# Changing a minibinder against an archaeal GyrI-like protein

Our target is a GyrI-like domain-containing protein from Archaea: METSHVELQEIPVLRVRADMKGKGPSAAFNLLESKLPTIKGRKFYGTFQPTPDGEEYYACVVRVDSDDPRKMQLETGTIPGGWYARSKLMDWEKHLSKLPSLVEEMARTHDVDSNRPSLEFYRSQAEMHLFLPVKSHPAIEAK

We start from this 68-residue minibinder: MTRGSLGALFLMLVTFVLAAKGLRKAGVSEEEFKREMKELAEIIYERLSKNNEQIAEEFYDFAKKFFN

The predicted pose of the binder on its target:
């Protein structure tokens, strides 16, 4: 698994809030997908940020010009722009046991920006990207 | 569809590891560190197990090293 640094632009999304005390993120993605005319070619993210009341998770899909959020009955939102540490997970279901040490290393080696959510990008069935928000590129802050 | 099946695990791992980092930076005693981390681990485990017990077990096996 490989960790890199990327600067994302703000990403406009349609989203469904997950019930983290109930059916959770998978149900939120199912509901989101059910409101789309097709899921082909669509880009899905999960976003997560702790709040005083618990955890806030959104199942997100990147907006395209043909989306009509009101007609689709979906909330709009954005994924914040900025610097992220990104790790690519190939065949992630087969490598669950490697995830804890990966996250520990990512969190140890970066100055995490608690004002932005962590991200999951579902690139394909086998490939997922994990994003940890960071305050700046580490080389710049190390001065 | 498996979208979201890892979502809670990754993000709970981030929460857990950052809590450990914060407690170490605060200089709490080893006894307090272990107590706080165990309490957090049990909260996270309970939440994860509602959606996927395998994922909850993977988290807890990792978390035990912080309070064993």
């Amino acid at each position: 698994m490989e960790t890199s640094h990327v600067e994302l632009q703000e990403i406009p999304v349609l989203r469904v809030r997950a019930d983290m005390k109930g059916k959770g993120p998978s149900a939120a993605f199912n509901l989101l997908e059910s409101k789309l005319p097709t899921i082909k070619g669509r880009k899905f993210y999960g976003t997560f940020q702790p709040t005083p009341d618990g955890e806030e998770y959104y199942a997100c899909v990147v907006r395209v010009d043909s989306d009509d959020p009101r007609k689709m009955q979906l909330e709009t939102g954005t994924i914040p722009g900025g610097w992220y540490a990104r790790s690519k997970l190939m065949d992630w279901e087969k490598h669950l046991s490697k995830l804890p040490s990966l996250v520990e290393e990512m969190a140890r080696t970066h100055d995490v920006d608690s004002n932005r959510p962590s991200l999951e990008f579902y690139r394909s069935q086998a490939e997922m990207h994990l994003f940890l928000p960071v305050k700046s590129h580490p080389a710049i802050e190390a001065k | 569809m498996t979208r979201g099946s890892l979502g809670a695990l990754f993000l709970m791992l981030v929460t857990f590891v950052l809590a450990a980092k914060g407690l170490r930076k605060a200089g709490v005693s080893e006894e307090e560190f272990k107590r706080e981390m165990k309490e957090l681990a049990e909260i996270i485990y309970e939440r994860l197990s509602k959606n996927n017990e395998q994922i909850a077990e993977e988290f807890y096996d990792f978390a035990k090293k912080f309070f064993n």

Everything here about binding, structures and outcomes alike, is computed rather than measured.

Let's get to know the site. The target's strands supply aromatic F48, Y57 and Y122, polar S118 and acidic E120. Its helices add hydrophobic W92, L96, L99, P100 and V103, along with acidic E33 and E104. The binder lays its first helix across this surface, with further contacts from its second and third. Every change we discuss is in the binder.

## L6A/F62H

Given L6A/F62H, we would expect essentially unaltered binding. In helix 1, the shorter alanine keeps the target's W92 and M128 but loses L96 and L99. In helix 3, histidine stays against target P100 and adds a hydrogen bond to E104. The changes may offset each other, or both may matter little. We keep the starting design.

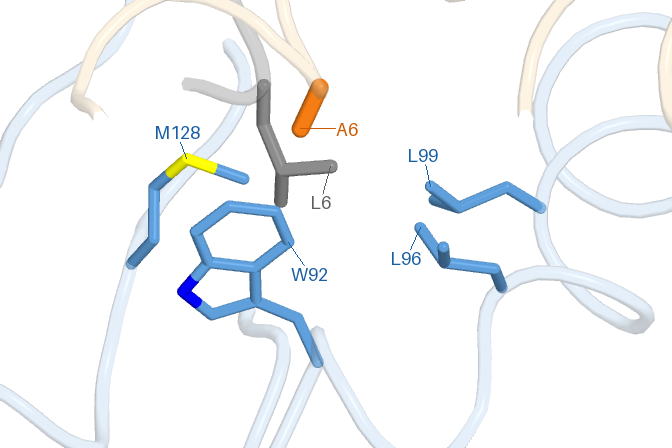
L6A, with the old side chain gray, the new one orange, and target W92, L96, L99 and M128 blue. Each close-up shows one of several predicted models, with close polar atoms joined by dashes; the text goes by what most predictions agree on, which may be fewer bonds.

## G4W/V14S

Modeling suggests that G4W/V14S costs the binder a great deal of affinity. Beforehand, in helix 1, the glycine backbone hydrogen-bonds to target Y122, and valine rests against target V103 and L132. The variant cannot be placed reliably, so crowding by tryptophan and lost hydrophobic packing are only possible explanations.

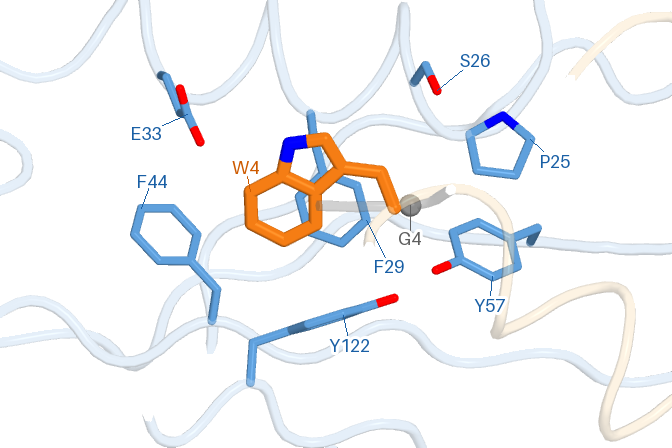
G4W among target P25, S26, F29 and Y122.

## E58I

When E58I enters the best design so far, predicted binding improves greatly. This helix 3 glutamate touches only the target's S97, whereas isoleucine also reaches L96 and P100. A branched hydrocarbon probably suits that largely nonpolar patch better than a charge does. We carry E58I forward.

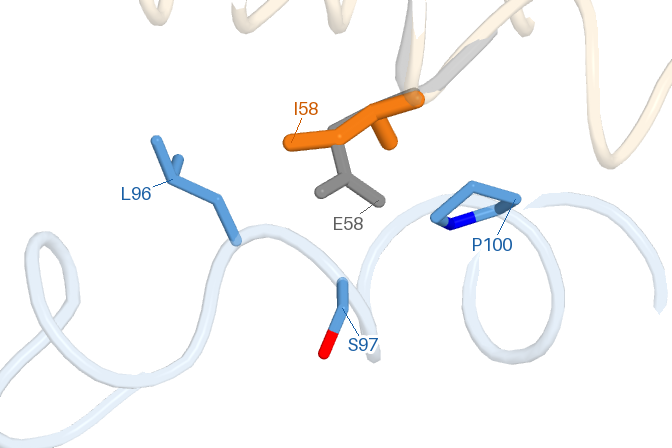
E58I beside target L96, S97 and P100.

## F10K

Against the best design so far, F10K is computed to be far worse. The helix 1 phenylalanine contacts target F48, V103, E120 and L130. Lysine gives up F48 and V103, gaining a hydrogen bond to S118 and a salt bridge with E120. In this setting, those bonds may not repay the lost packing and the cost of taking a charge out of water.

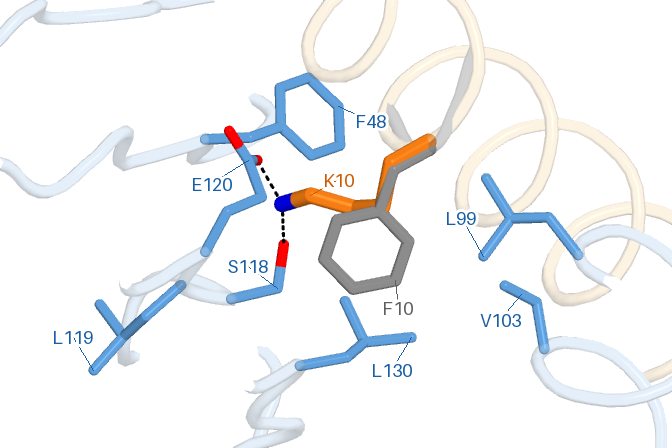
F10K with target F48, V103, S118, E120 and L130.

## G4I

The G4I variant looks, in the prediction, like a worse binder than the best design so far. Glycine only grazes target P25, S26 and F29, while isoleucine meets W92 instead. The switch of neighbors suggests that the start of helix 1 shifts to accommodate a side chain.

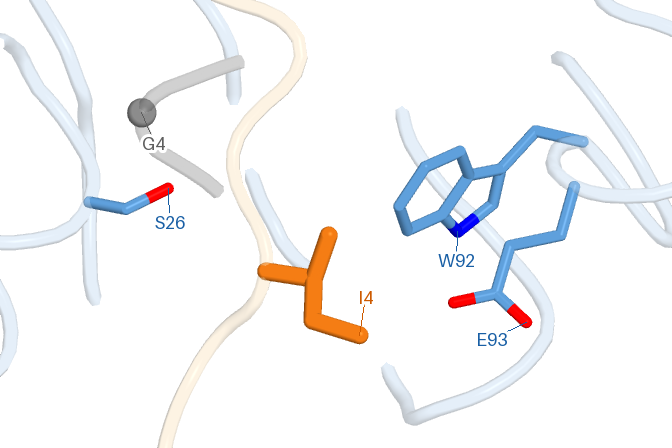
G4I near target S26, W92 and E93, with the old binder laid onto the new pose.

## A8Y/I58V

The A8Y/I58V variant is expected to bind less avidly than the best design so far. In helix 1, tyrosine keeps alanine's contact with target P25 and adds packing and a hydrogen bond to the backbone of M20. In helix 3, valine holds target L96 and P100 but loses S97. We cannot tell which change is responsible.

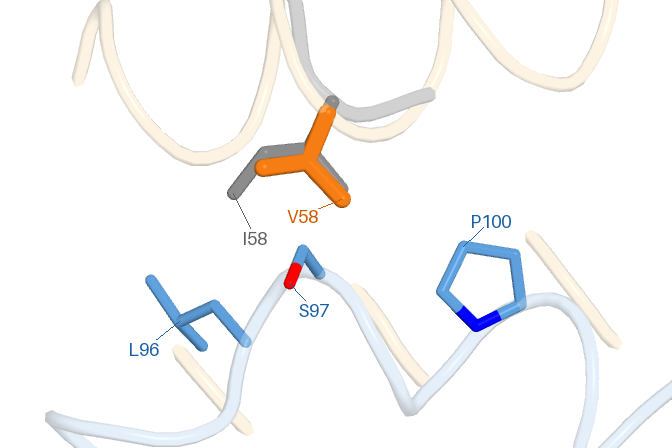
I58V against target L96, S97 and P100.

## R3A/V14I

Given R3A/V14I, we would expect diminished binding. Alanine preserves the backbone hydrogen bond to target Y122, but cannot replace arginine's salt bridge with E33. Farther along helix 1, isoleucine keeps target F48 and V103 and loses L132. Either loss could contribute.

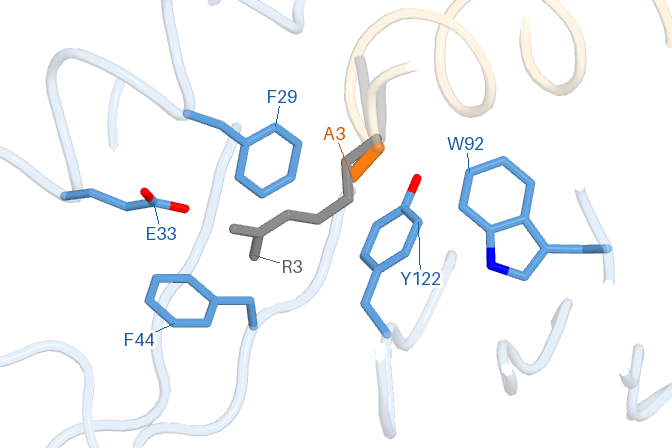
R3A with target F29, E33, F44 and Y122.

## T2L/L6I

Modeling suggests that the binder loses affinity with T2L/L6I. In the opening loop, threonine's hydrogen bond to target S26 gives way to leucine packing against W92, E93 and L96. Isoleucine at position 6 keeps target W92 and M128 and adds L96. Extra hydrophobic contact, then, does not guarantee a better prediction.

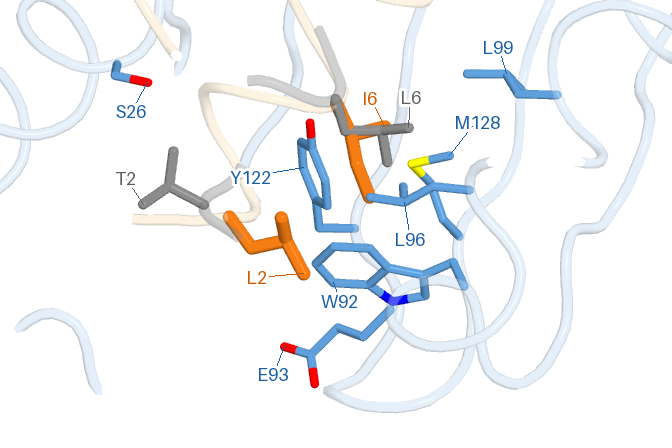
T2L/L6I around target S26, W92, E93, L96 and M128.

## L18K

When L18K is introduced, predicted binding weakens sharply. Both side chains reach from helix 1 to the target's V112, and lysine adds a hydrogen bond to S114. A charge is probably a poor substitute for leucine beside that valine, though contacts elsewhere with target M20 and P25 are lost too.

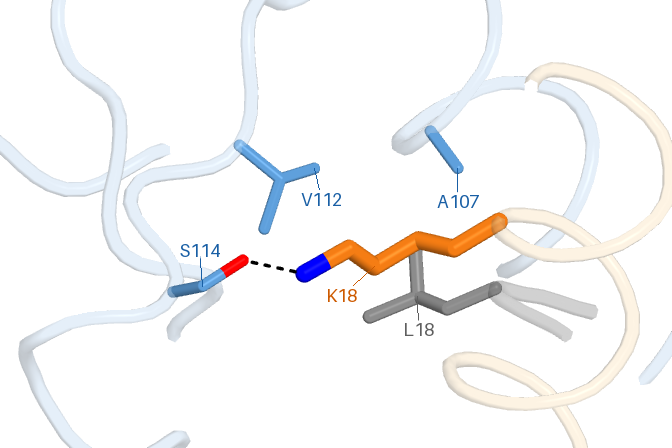
L18K beside target A107, V112 and S114.

## S5D/F10S

Compared with the best design so far, S5D/F10S is computed to be better. Early in helix 1, aspartate merely brushes target S26, as serine does before it. The new serine at position 10 keeps target F48, loses V103 and L130, and hydrogen-bonds to E120. A small hydroxyl may suit that acid, but neither change is tested alone. We carry both forward.

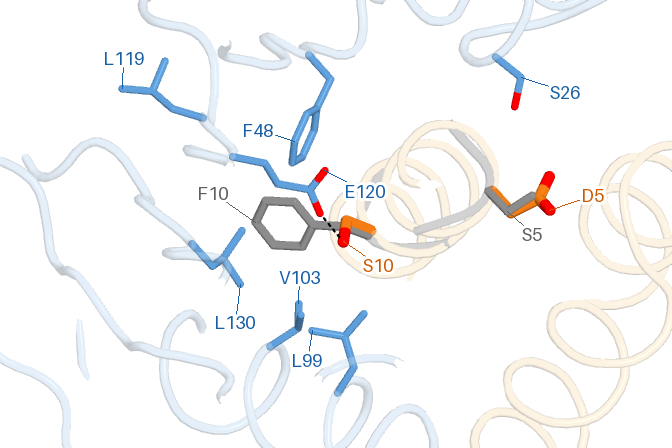
S5D/F10S with target S26, F48, V103, E120 and L130.

## S10K/L11S

As modeled, S10K/L11S looks like a better binder than the best design so far, and we keep both changes. Lysine trades serine's contact with target F48 for packing against L130, a hydrogen bond to S118 and a salt bridge with E120. Next door, serine retains only target F48, giving up leucine's contacts with M20, E55 and Y57.

Notice that lysine makes these same contacts in F10K, which fares far worse. The binder now has D5 and S11, so context seems to matter. Perhaps a smaller, polar neighbor leaves the charge more room or better access to water.

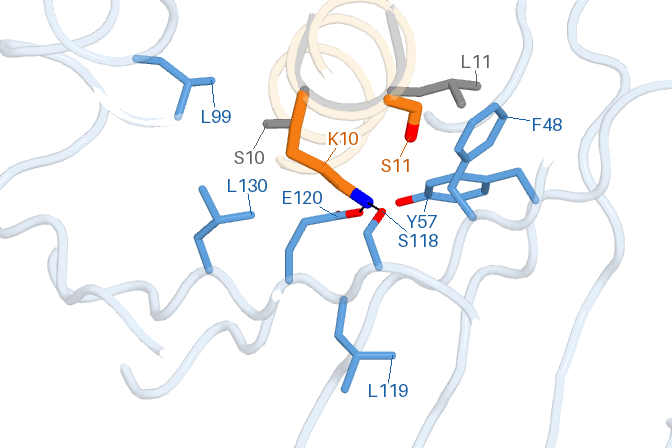
S10K/L11S among target F48, Y57, S118, E120 and L130.

## N51Q

The N51Q variant is expected to bind much as the best design so far does, and is not kept. Both amides sit in helix 2 and only skim the target's G22 through P25, so the extra length seems to offer little.

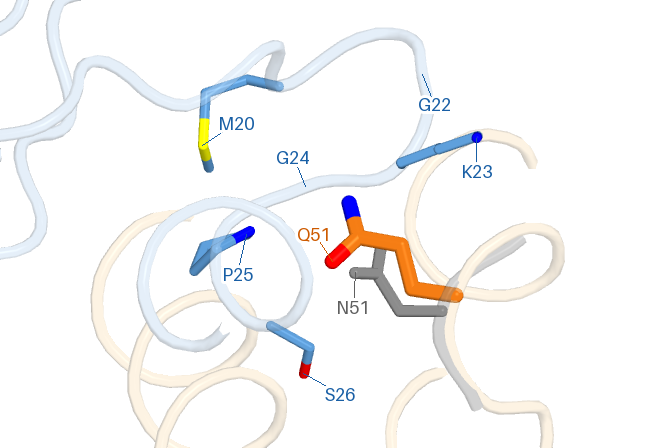
N51Q near target M20, G22, K23, G24 and P25.

## S11I/F62R

Given S11I/F62R, we would expect greatly diminished binding. Isoleucine keeps target F48 and adds Y57, while arginine keeps target P100 and forms a salt bridge with E104. Those gains do not explain the result. Bulk beside the binder's K10 may be unwelcome, and contacts with target P25, S26 and Y122 slip elsewhere, but F62R could also be responsible.

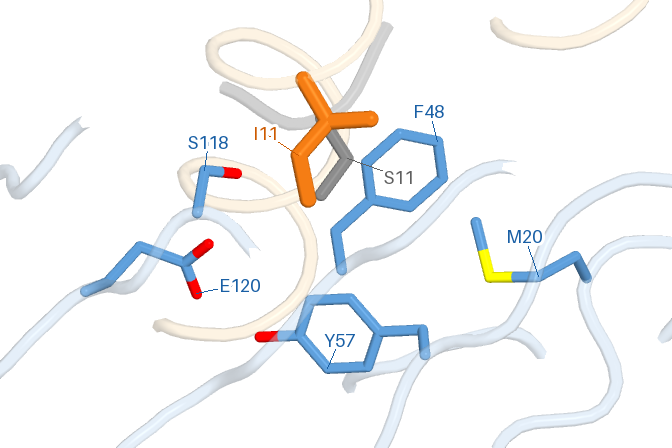
S11I with target F48, Y57, S118 and E120.

## L6A/R47K

Modeling suggests that the binder retains its affinity with L6A/R47K. Alanine keeps target W92 and Y122 and exchanges M128 for L96. In helix 2, lysine preserves arginine's salt bridge with target E55, so either positive side chain seems to serve. The best design so far stays unchanged.

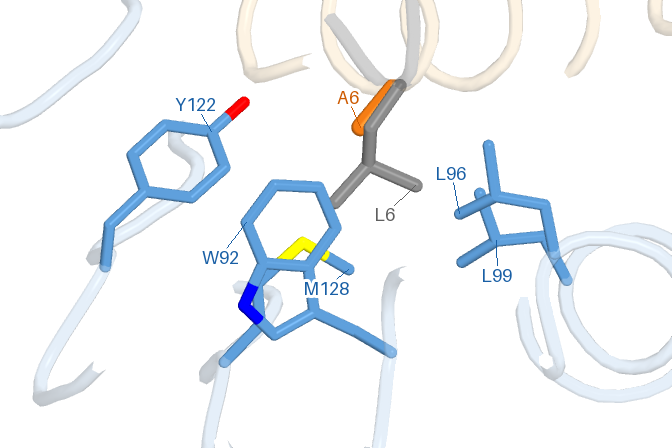
L6A beside target W92, L96, Y122 and M128.

## F62I

When F62I enters the best design so far, predicted binding weakens. Phenylalanine spans the target's P100 and E104, whereas isoleucine reaches only P100. A flat ring probably covers this helical surface better than a shorter, branched side chain.

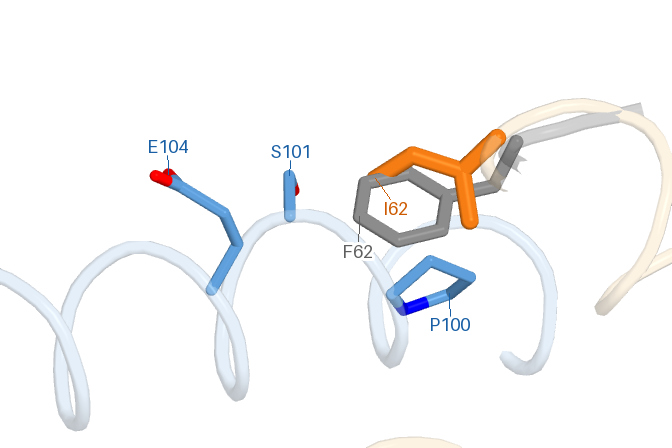
F62I against target P100, S101 and E104.

## G7S

Set against the best design so far, G7S is computed to be about equivalent, and is not kept. The helix 1 glycine makes only glancing contacts. Serine nestles against target P25 and Y57 and hydrogen-bonds to Y57, E120 and Y122. Those bonds may simply replace ones the same groups make with water.

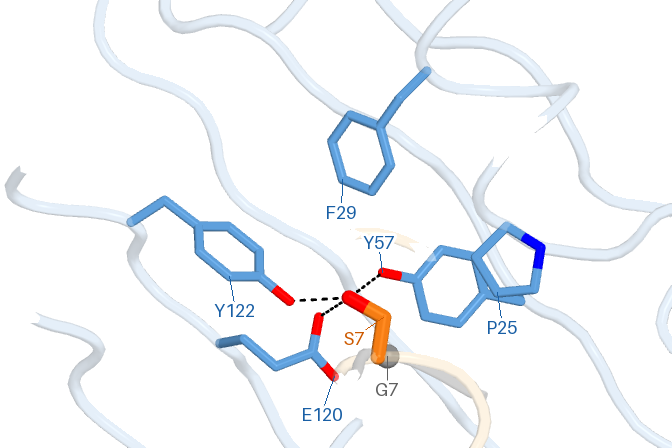
G7S among target P25, Y57, E120 and Y122.

## L6A/N51E

In the prediction, L6A/N51E looks like neither a better nor a worse binder than the best design so far. Alanine again exchanges target M128 for L96. Glutamate engages where asparagine only skims, touching target K23 and hydrogen-bonding to G24 and S26. The binder's D5 meanwhile loses its bonds to S26, which may offset the gain. We keep neither change.

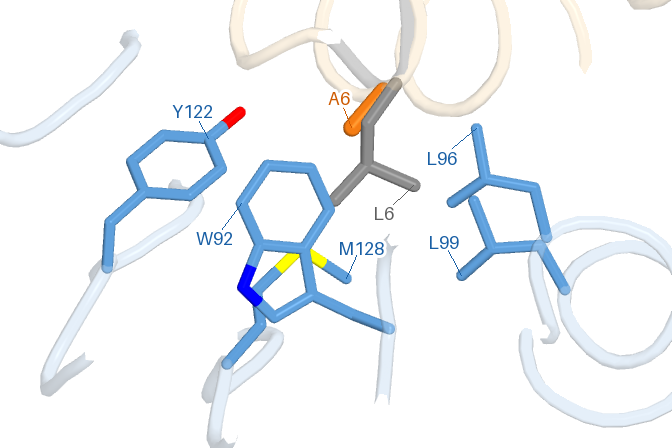
L6A with target W92, L96, L99, Y122 and M128.

## S5D/F10K/L11S/E58I

The overall best design carries S5D/F10K/L11S/E58I. It has a confidently modeled interface and is predicted to bind far better than the start.

Here is its sequence: MTRGDLGALKSMLVTFVLAAKGLRKAGVSEEEFKREMKELAEIIYERLSKNNEQIAEIFYDFAKKFFN

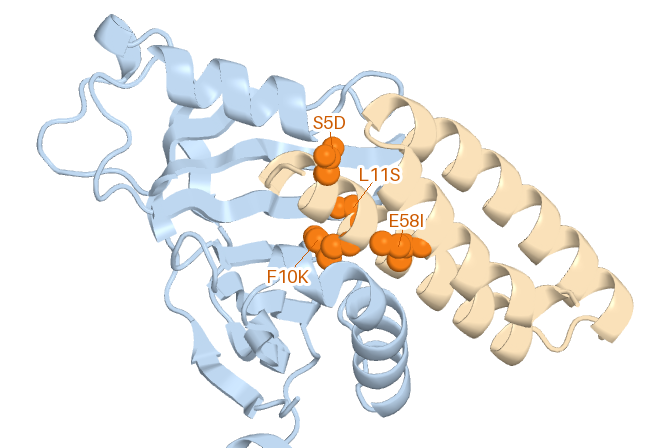
The whole final complex, with the target pale blue, the binder pale orange and the side chains that differ from the start as orange spheres.

So what does this target want? The predictions favor hydrophobic side chains against its helical and loop patches: isoleucine at binder position 58 on target L96 and P100, a ring at 62 across P100 and E104, and leucine at 18 beside V112. The binder's L9 and L13 also cover target L99, though neither is varied here.

Against the strands, they favor lysine at binder position 10, paired with target S118 and E120, when the binder also has S11 and D5. They are consistent with keeping binder R3 opposite target E33, and a positive charge at 47 opposite E55. Binder positions 6, 7 and 51 tolerate some variation.

Finally, the predictions argue against bulk at binder position 4, lysine at 18, isoleucine at 62, and lysine at 10 with the original S5 and L11. Judge each new contact together with its neighbors and with what it replaces.